Tuning a minibinder against a Gossypium RNase H type-1 domain-containing protein

The target is an RNase H type-1 domain-containing protein from Gossypium, possibly just one domain of it: MIKLMWALIDTTSAIRANVAMSGGVVRDHDGNWIVGFTRFLGVYPLFEAEVWSILGGILILLNKGYRRAIILTDNLEVAQILNDLDLEDSGITMLRRTQRIMRLEGMWKIKHIPRNRN

The starting binder is: MTFDEAFKKYLELVEYLKKNPKFKDAFKIYDDGQVIPYPPKNEEEKKLVDKLFSLKRIMRENQ

Folding the sequences together gives this model.
């Protein structure tokens, strides 16, 4: 079933030394938690960890029949690259996969927000 | 708690969930290391979901 309501993906990445973590929280239009996700990536740059978080959230939503989401990230570089279809980089497979899915499978809005922790 | 302590506890939690069939439907764990918790059905599951995200938050805050 295709769901036309907007969902929300709030991504979070953590990196220190030899550990990169990706993940996020997926919420429906009303703010209800649908599912979370986490993944230990091993040794990854911060940029790639955040791309993994975004891709992970998108794939989860597609599997649940959503085709529209707002994706929140505090990583400005990732937001800029994913919004810029002119960039080409053969070195980052997950970036290419994410861009292709965003172009071909539904409507995805990447919003850069500053970290808003209380 | 430090980043390294939270990471160790995260790995221990994920391993516990992988080996305990009681939670097979509550946490989907994939070969590539992704963990997907579903909305908890009871207090026991809620505590595990809360712990998983608490550990990730601690890592984020102490990176």
């Amino acid at each position: 079933m295709i769901k036309l309501m907007w969902a929300l993906i709030d991504t979070t990445s953590a990196i220190r030394a030899n550990v990169a973590m990706s993940g996020g929280v997926v919420r429906d239009h009303d703010g209800n938690w649908i599912v979370g996700f986490t993944r230990f990536l091993g040794v990854y740059p911060l940029f790639e960890a955040e791309v993994w978080s975004i891709l992970g959230g998108i794939l989860i939503l597609l599997n649940k029949g959503y085709r529209r989401a707002i994706i929140l990230t505090d990583n400005l570089e990732v937001a800029q690259i994913l919004n810029d279809l002119d960039l080409e980089d053969s070195g980052i497979t997950m970036l290419r996969r994410t861009q292709r899915i965003m172009r071909l499978e539904g409507m995805w809005k990447i919003k850069h927000i500053p970290r808003n922790r209380n | 708690m430090t980043f390294d302590e939270a990471f160790k506890k995260y790995l221990e939690l994920v391993e516990y969930l992988k080996k305990n069939p009681k939670f097979k439907d509550a946490f989907k764990i994939y070969d590539d290391g992704q963990v997907i918790p579903y909305p908890p059905k009871n207090e026991e599951e809620k505590k595990l979901v809360d712990k998983l995200f608490s550990l990730k938050r601690i890592m984020r805050e102490n990176q």

All structures here, and every gain or loss in binding, come from prediction rather than experiment.

What does lysine in place of Arg60, in the binder's second helix, do?

Result: The variant is predicted to bind more tightly and becomes the running best. Like arginine, lysine rests against target Thr12, hydrogen-bonds to the Ser13 backbone and forms a salt bridge with Asp74. Arginine also puts its positive charge near target Arg115, so lysine may help by easing that repulsion.

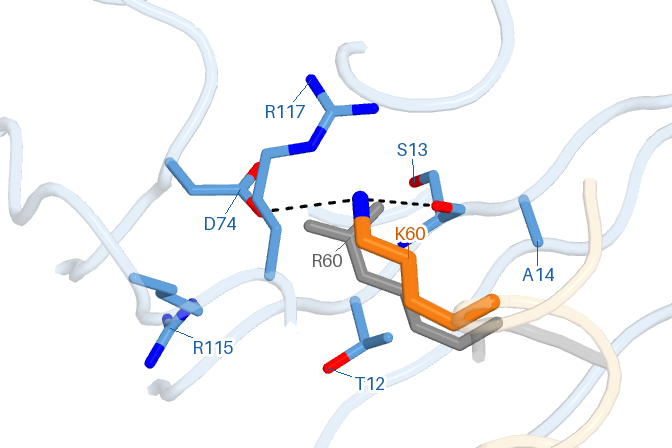
Lysine (orange) in place of Arg60 (gray), with target residues in blue, including Thr12, Ser13, Asp74 and Arg115. The close-ups each come from a single predicted structure, whose polar contacts are dashed; some don't hold up in repeat predictions, and the text doesn't count them.

How does methionine fare in place of Phe53, in the same helix?

Result: It is expected to reduce affinity greatly. The phenylalanine ring lies against Gly36 and Thr38 on a target strand, and the variant cannot be placed reliably on the target. A flexible, unbranched side chain may cover this surface poorly.

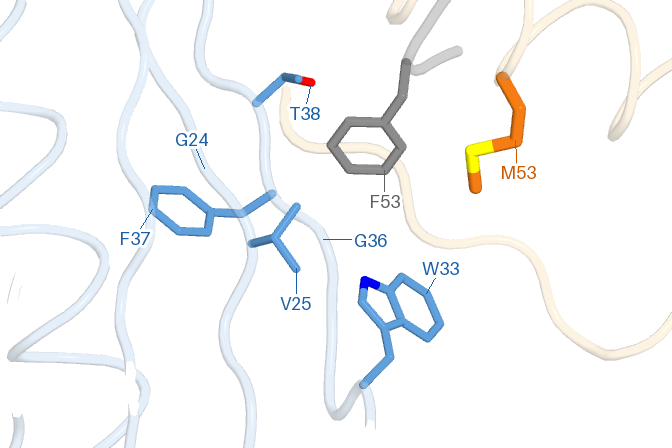
Methionine in place of Phe53, with target Trp33, Gly36, Phe37 and Thr38.

What about arginine in place of Asp4, in the binder's first helix?

Result: The modelled interaction gets far weaker. Aspartate forms a salt bridge with target Arg16, while the variant has no dependable bound arrangement. Reversing the charge probably turns attraction into repulsion.

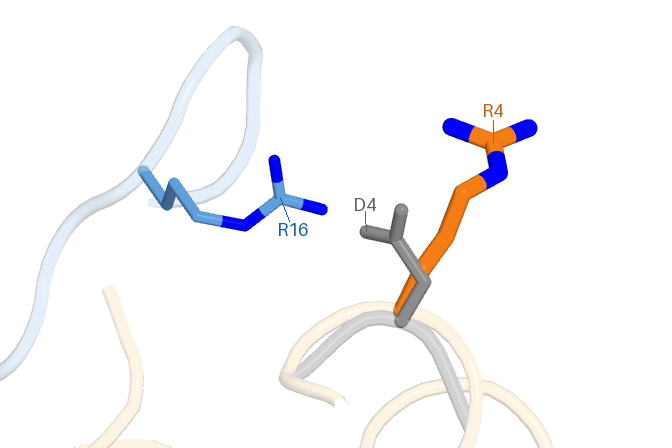
Arginine in place of Asp4, laid onto the earlier design's pose beside target Arg16.

What happens with glutamine in place of Tyr10, further along that helix?

Result: This is expected to be a much weaker binder. Tyrosine presses against target Met21 and Thr38 and hydrogen-bonds to the latter. How the variant sits is uncertain, but glutamine can also make hydrogen bonds, so the ring's reach and packing are the likely losses.

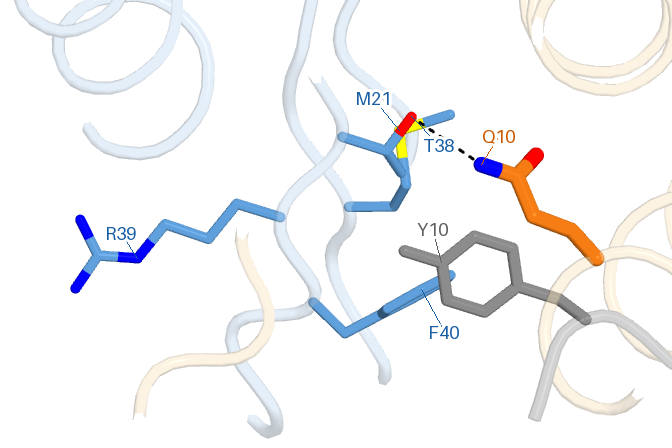
Glutamine in place of Tyr10, with target Met21, Thr38, Arg39 and Phe40.

How does the binder respond to lysine in place of Phe3, early in its first helix?

Result: It is predicted to bind far more weakly. Phenylalanine nestles against target Ile15, Arg16 and Val19, and no trustworthy complex emerges with lysine. A positive charge seems ill suited to two hydrophobic residues and an arginine.

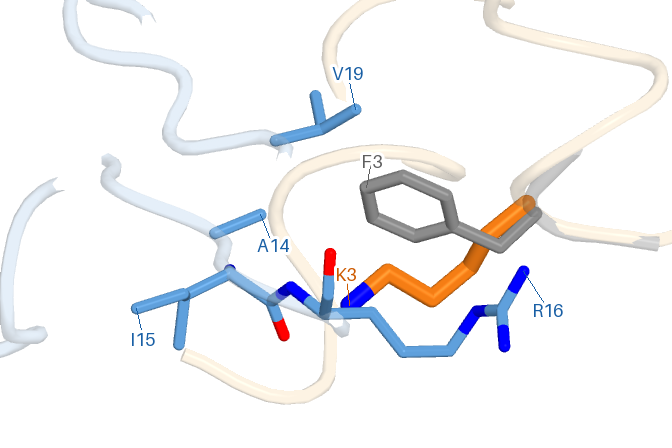
Lysine in place of Phe3, laid onto the earlier design's pose with target Ala14, Ile15, Arg16 and Val19.

What comes of alanine in place of Pro37, in the binder's second strand?

Result: This substitution is expected to enhance affinity greatly, and it joins Lys60 in the running best. Alanine keeps the backbone hydrogen bond with target Gly36 but gives up proline's packing against Trp33 and Gly36. Binder Tyr38 now meets target Val35 and binder Phe53 meets target Phe37, while binder Asp32 loses some contact with target Arg39. Removing proline's rigid ring may let the strand and its neighbours settle better against the target.

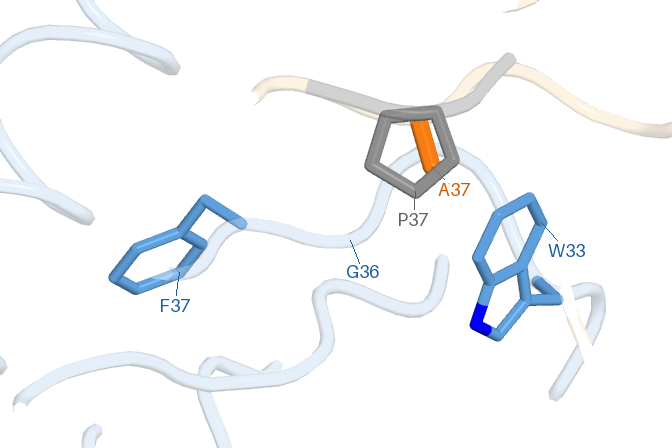
Alanine in place of Pro37, with target Trp33, Gly36 and Phe37.

What does leucine in place of Gln34, on the same strand, do?

Result: Predicted affinity stays about the same, and glutamine is retained. Leucine loses the hydrogen bond to target Arg39 but still lies against it and also reaches target Phe37. Binder Gly33 gains a backbone hydrogen bond with target Phe40, while binder Lys60 leaves target Thr12. These changes appear to cancel.

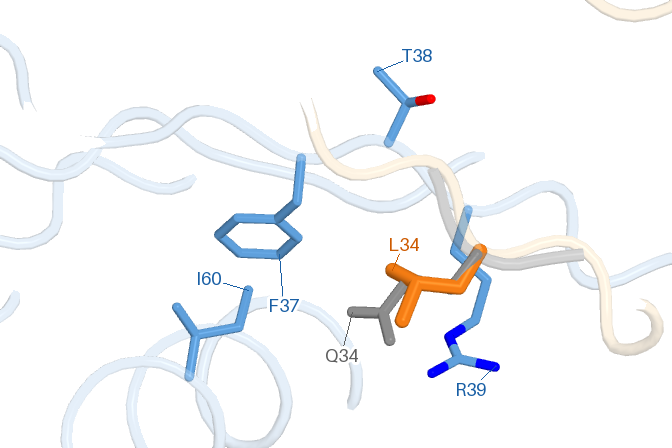
Leucine in place of Gln34, with target Phe37, Thr38, Arg39 and Ile60.

How does glutamine fare in place of the binder's Phe3?

Result: The modelled interaction gets weaker. Glutamine only grazes target Ile15 and Arg16 and misses Val19. Binder Phe7 also loses target Val19, and binder Lys56 loses target Ser22. A salt bridge gained between binder Asp4 and target Arg16 apparently cannot repay the missing packing.

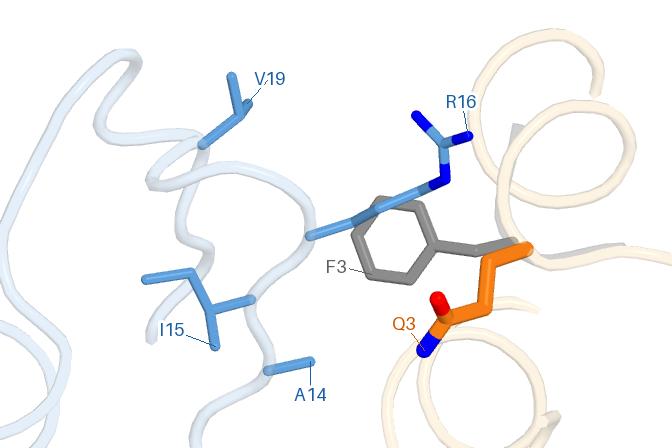
Glutamine in place of Phe3, with target Ala14, Ile15, Arg16 and Val19.

And leucine in place of Phe3?

Result: This step is expected to reduce affinity. Leucine stays against target Arg16 but lets go of Ile15 and Val19, although binder Asp4 again gains its salt bridge. Hydrophobicity alone seems insufficient, perhaps because leucine is too small to span the patch.

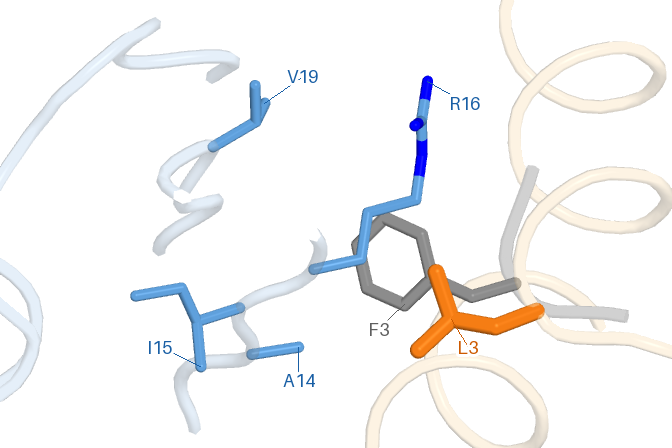
Leucine in place of Phe3, with target Ala14, Ile15, Arg16 and Val19.

What happens with arginine in place of Val49, in the binder's second helix?

Result: The modelled interaction is essentially unchanged, so valine stays. Both side chains lean on target Trp33, whose ring can plausibly accommodate either. Binder Phe53 gains contact with that tryptophan, while binder Leu52 loses target Thr38.

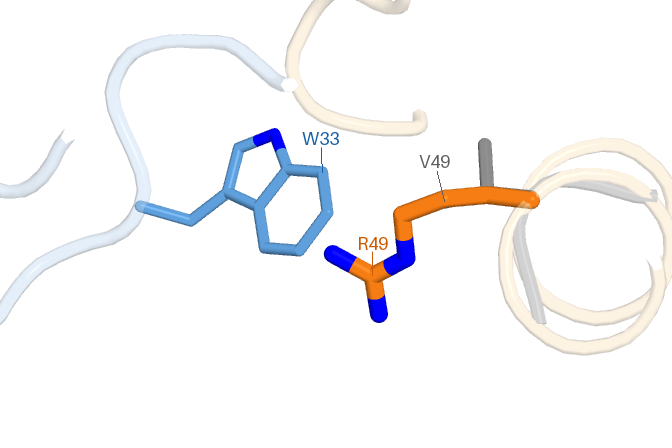
Arginine in place of Val49, with target Trp33.

What about leucine in place of Lys56, in the same helix?

Result: The variant is expected to be a stronger binder, and Leu56 is carried forward with Ala37 and Lys60. Lysine hydrogen-bonds to the backbone of target Thr12 and touches Met21 and Ser22. Leucine gives up that bond and fits against Thr12 and Met21, while binder Ile36 gains contact with target Val35. A nonpolar side chain probably suits the methionine's surroundings and avoids the cost of partly burying a charge.

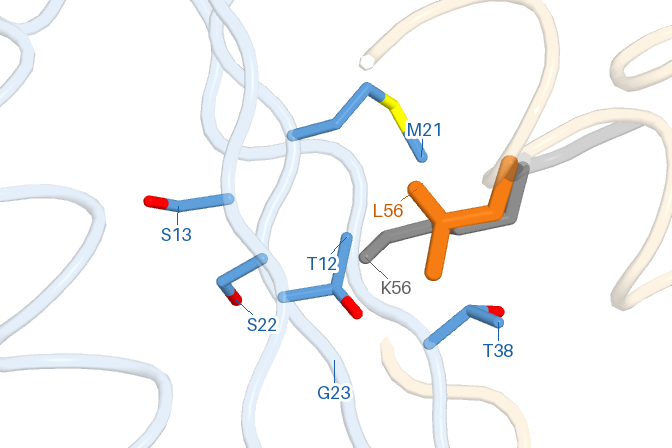
Leucine in place of Lys56, with target Thr12, Met21, Ser22 and Thr38.

What does lysine in place of Phe3 do in this running best?

Result: Predicted binding is again far weaker. Lysine hydrogen-bonds to the backbone of target Ala14 but abandons the ring's contacts with Ile15, Arg16 and Val19. Among other shifts, binder Phe7 moves from target Val19 to Ile15, and binder Ile36 loses target Val35 and Ile60. This suggests that Phe3 helps seat the wider interface.

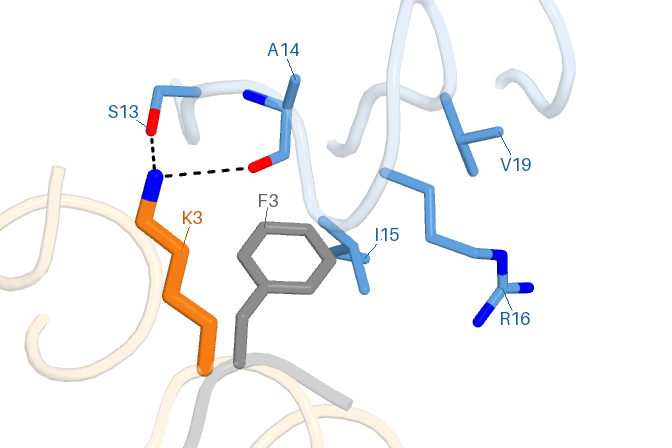
Lysine in place of Phe3, with target Ser13, Ala14, Ile15, Arg16 and Val19.

How does the binder respond to tryptophan in place of Phe3?

Result: It is predicted to bind more weakly. Tryptophan keeps target Arg16 and Val19 but misses Ile15, and binder Lys60 picks up target Ala14. The larger ring seems to match the patch's shape less well.

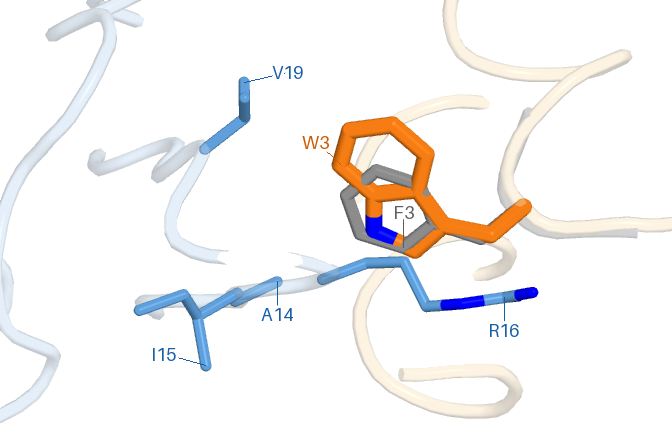
Tryptophan in place of Phe3, with target Ala14, Ile15, Arg16 and Val19.

What comes of proline in place of the binder's Ala37, now that Leu56 is present?

Result: The reversal is expected to reduce affinity, so alanine stays. Proline keeps the backbone bond to target Gly36 and regains its packing against Trp33 and Gly36, while binder Phe53 reaches target Val25. These added contacts do not explain the loss, which may come from proline's constraint on the strand.

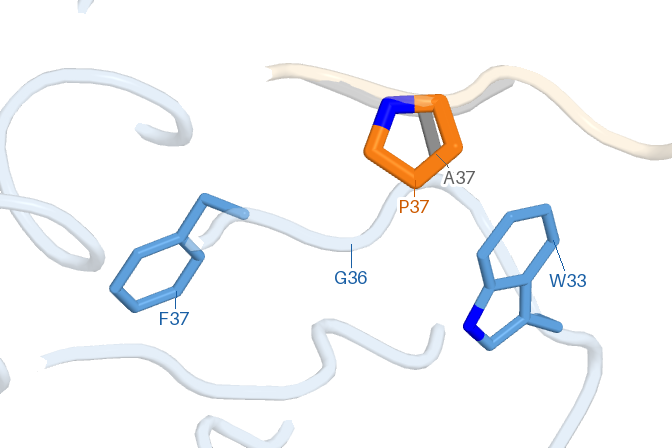
Proline in place of Ala37, with target Trp33, Gly36 and Phe37.

What does glutamate in place of Asp32, in a binder loop, do?

Result: Expected affinity hardly moves, and aspartate is kept. The salt bridge with target Arg39 gives way to a backbone hydrogen bond to the same residue, and binder Ile36 loses target Val35. This particular charge pair appears replaceable.

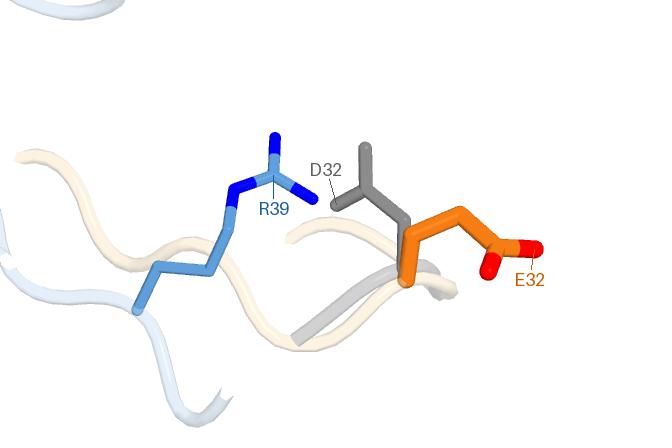
Glutamate in place of Asp32, with target Arg39.

How does leucine fare in place of the binder's Phe53?

Result: The variant is predicted to bind about as tightly, and is not adopted. Leucine trades the ring's contacts with target Gly36, Phe37 and Thr38 for Trp33, while binder Leu56 gains target Gly23. An aromatic ring therefore seems optional in this design. Methionine's much poorer showing could reflect its flexibility or the earlier design it sits in.

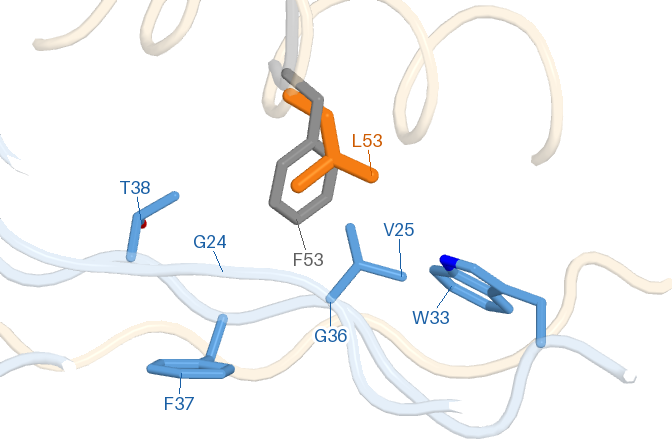
Leucine in place of Phe53, with target Trp33, Gly36, Phe37 and Thr38.

What happens with lysine in place of Tyr38, in the loop after the binder's second strand?

Result: The modelled interaction holds roughly steady, and tyrosine stays. Tyrosine rests on target Val35, whereas lysine merely brushes target Trp33. Binder Ile36 also loses target Val35, suggesting that covering this valine contributes little.

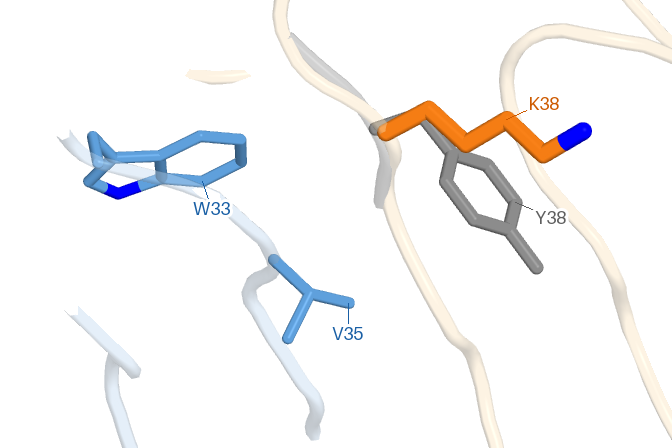
Lysine in place of Tyr38, with target Trp33 and Val35.

The best design overall carries Ala37, Leu56 and Lys60, and is predicted to bind far more tightly than the starting binder: MTFDEAFKKYLELVEYLKKNPKFKDAFKIYDDGQVIAYPPKNEEEKKLVDKLFSLLRIMKENQ

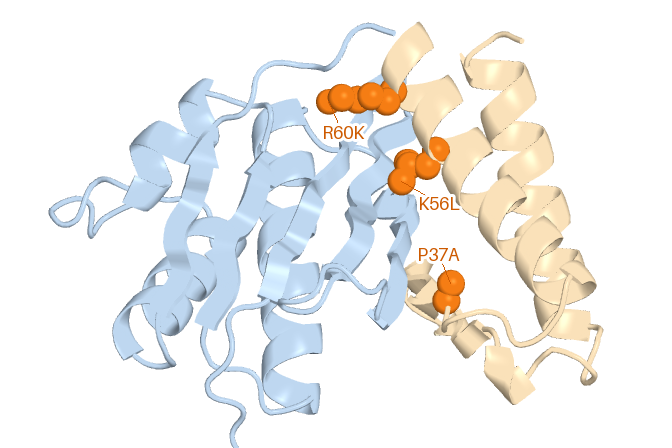
The final complex, with the target pale blue, the binder pale orange and the side chains that differ from the start as orange spheres.

Against this target, the predictions favor a binder strand that pairs, through the backbones of binder Val35 and Ala37, with target Thr38 and Gly36. Alanine is preferred to proline at binder position 37, even though proline itself touches more of the target.

In the binder's first helix, they favor phenylalanine at position 3 over target Ile15, Arg16 and Val19, an acidic residue at position 4 facing Arg16, and tyrosine at position 10 against Met21 and Thr38. In the second helix, they favor phenylalanine or leucine at position 53, nonpolar leucine at 56 beside target Met21, and lysine at 60, which pairs with target Asp74 without crowding Arg115. Binder positions 32, 34, 38 and 49 each tolerate the one alternative tried.

The substitutions most strongly disfavored by the predictions are positive charges at binder positions 3 and 4, glutamine at 10 and methionine at 53. Position 3 looks particular about shape as well as chemistry, since glutamine, leucine and tryptophan are all expected to give weaker binding than phenylalanine.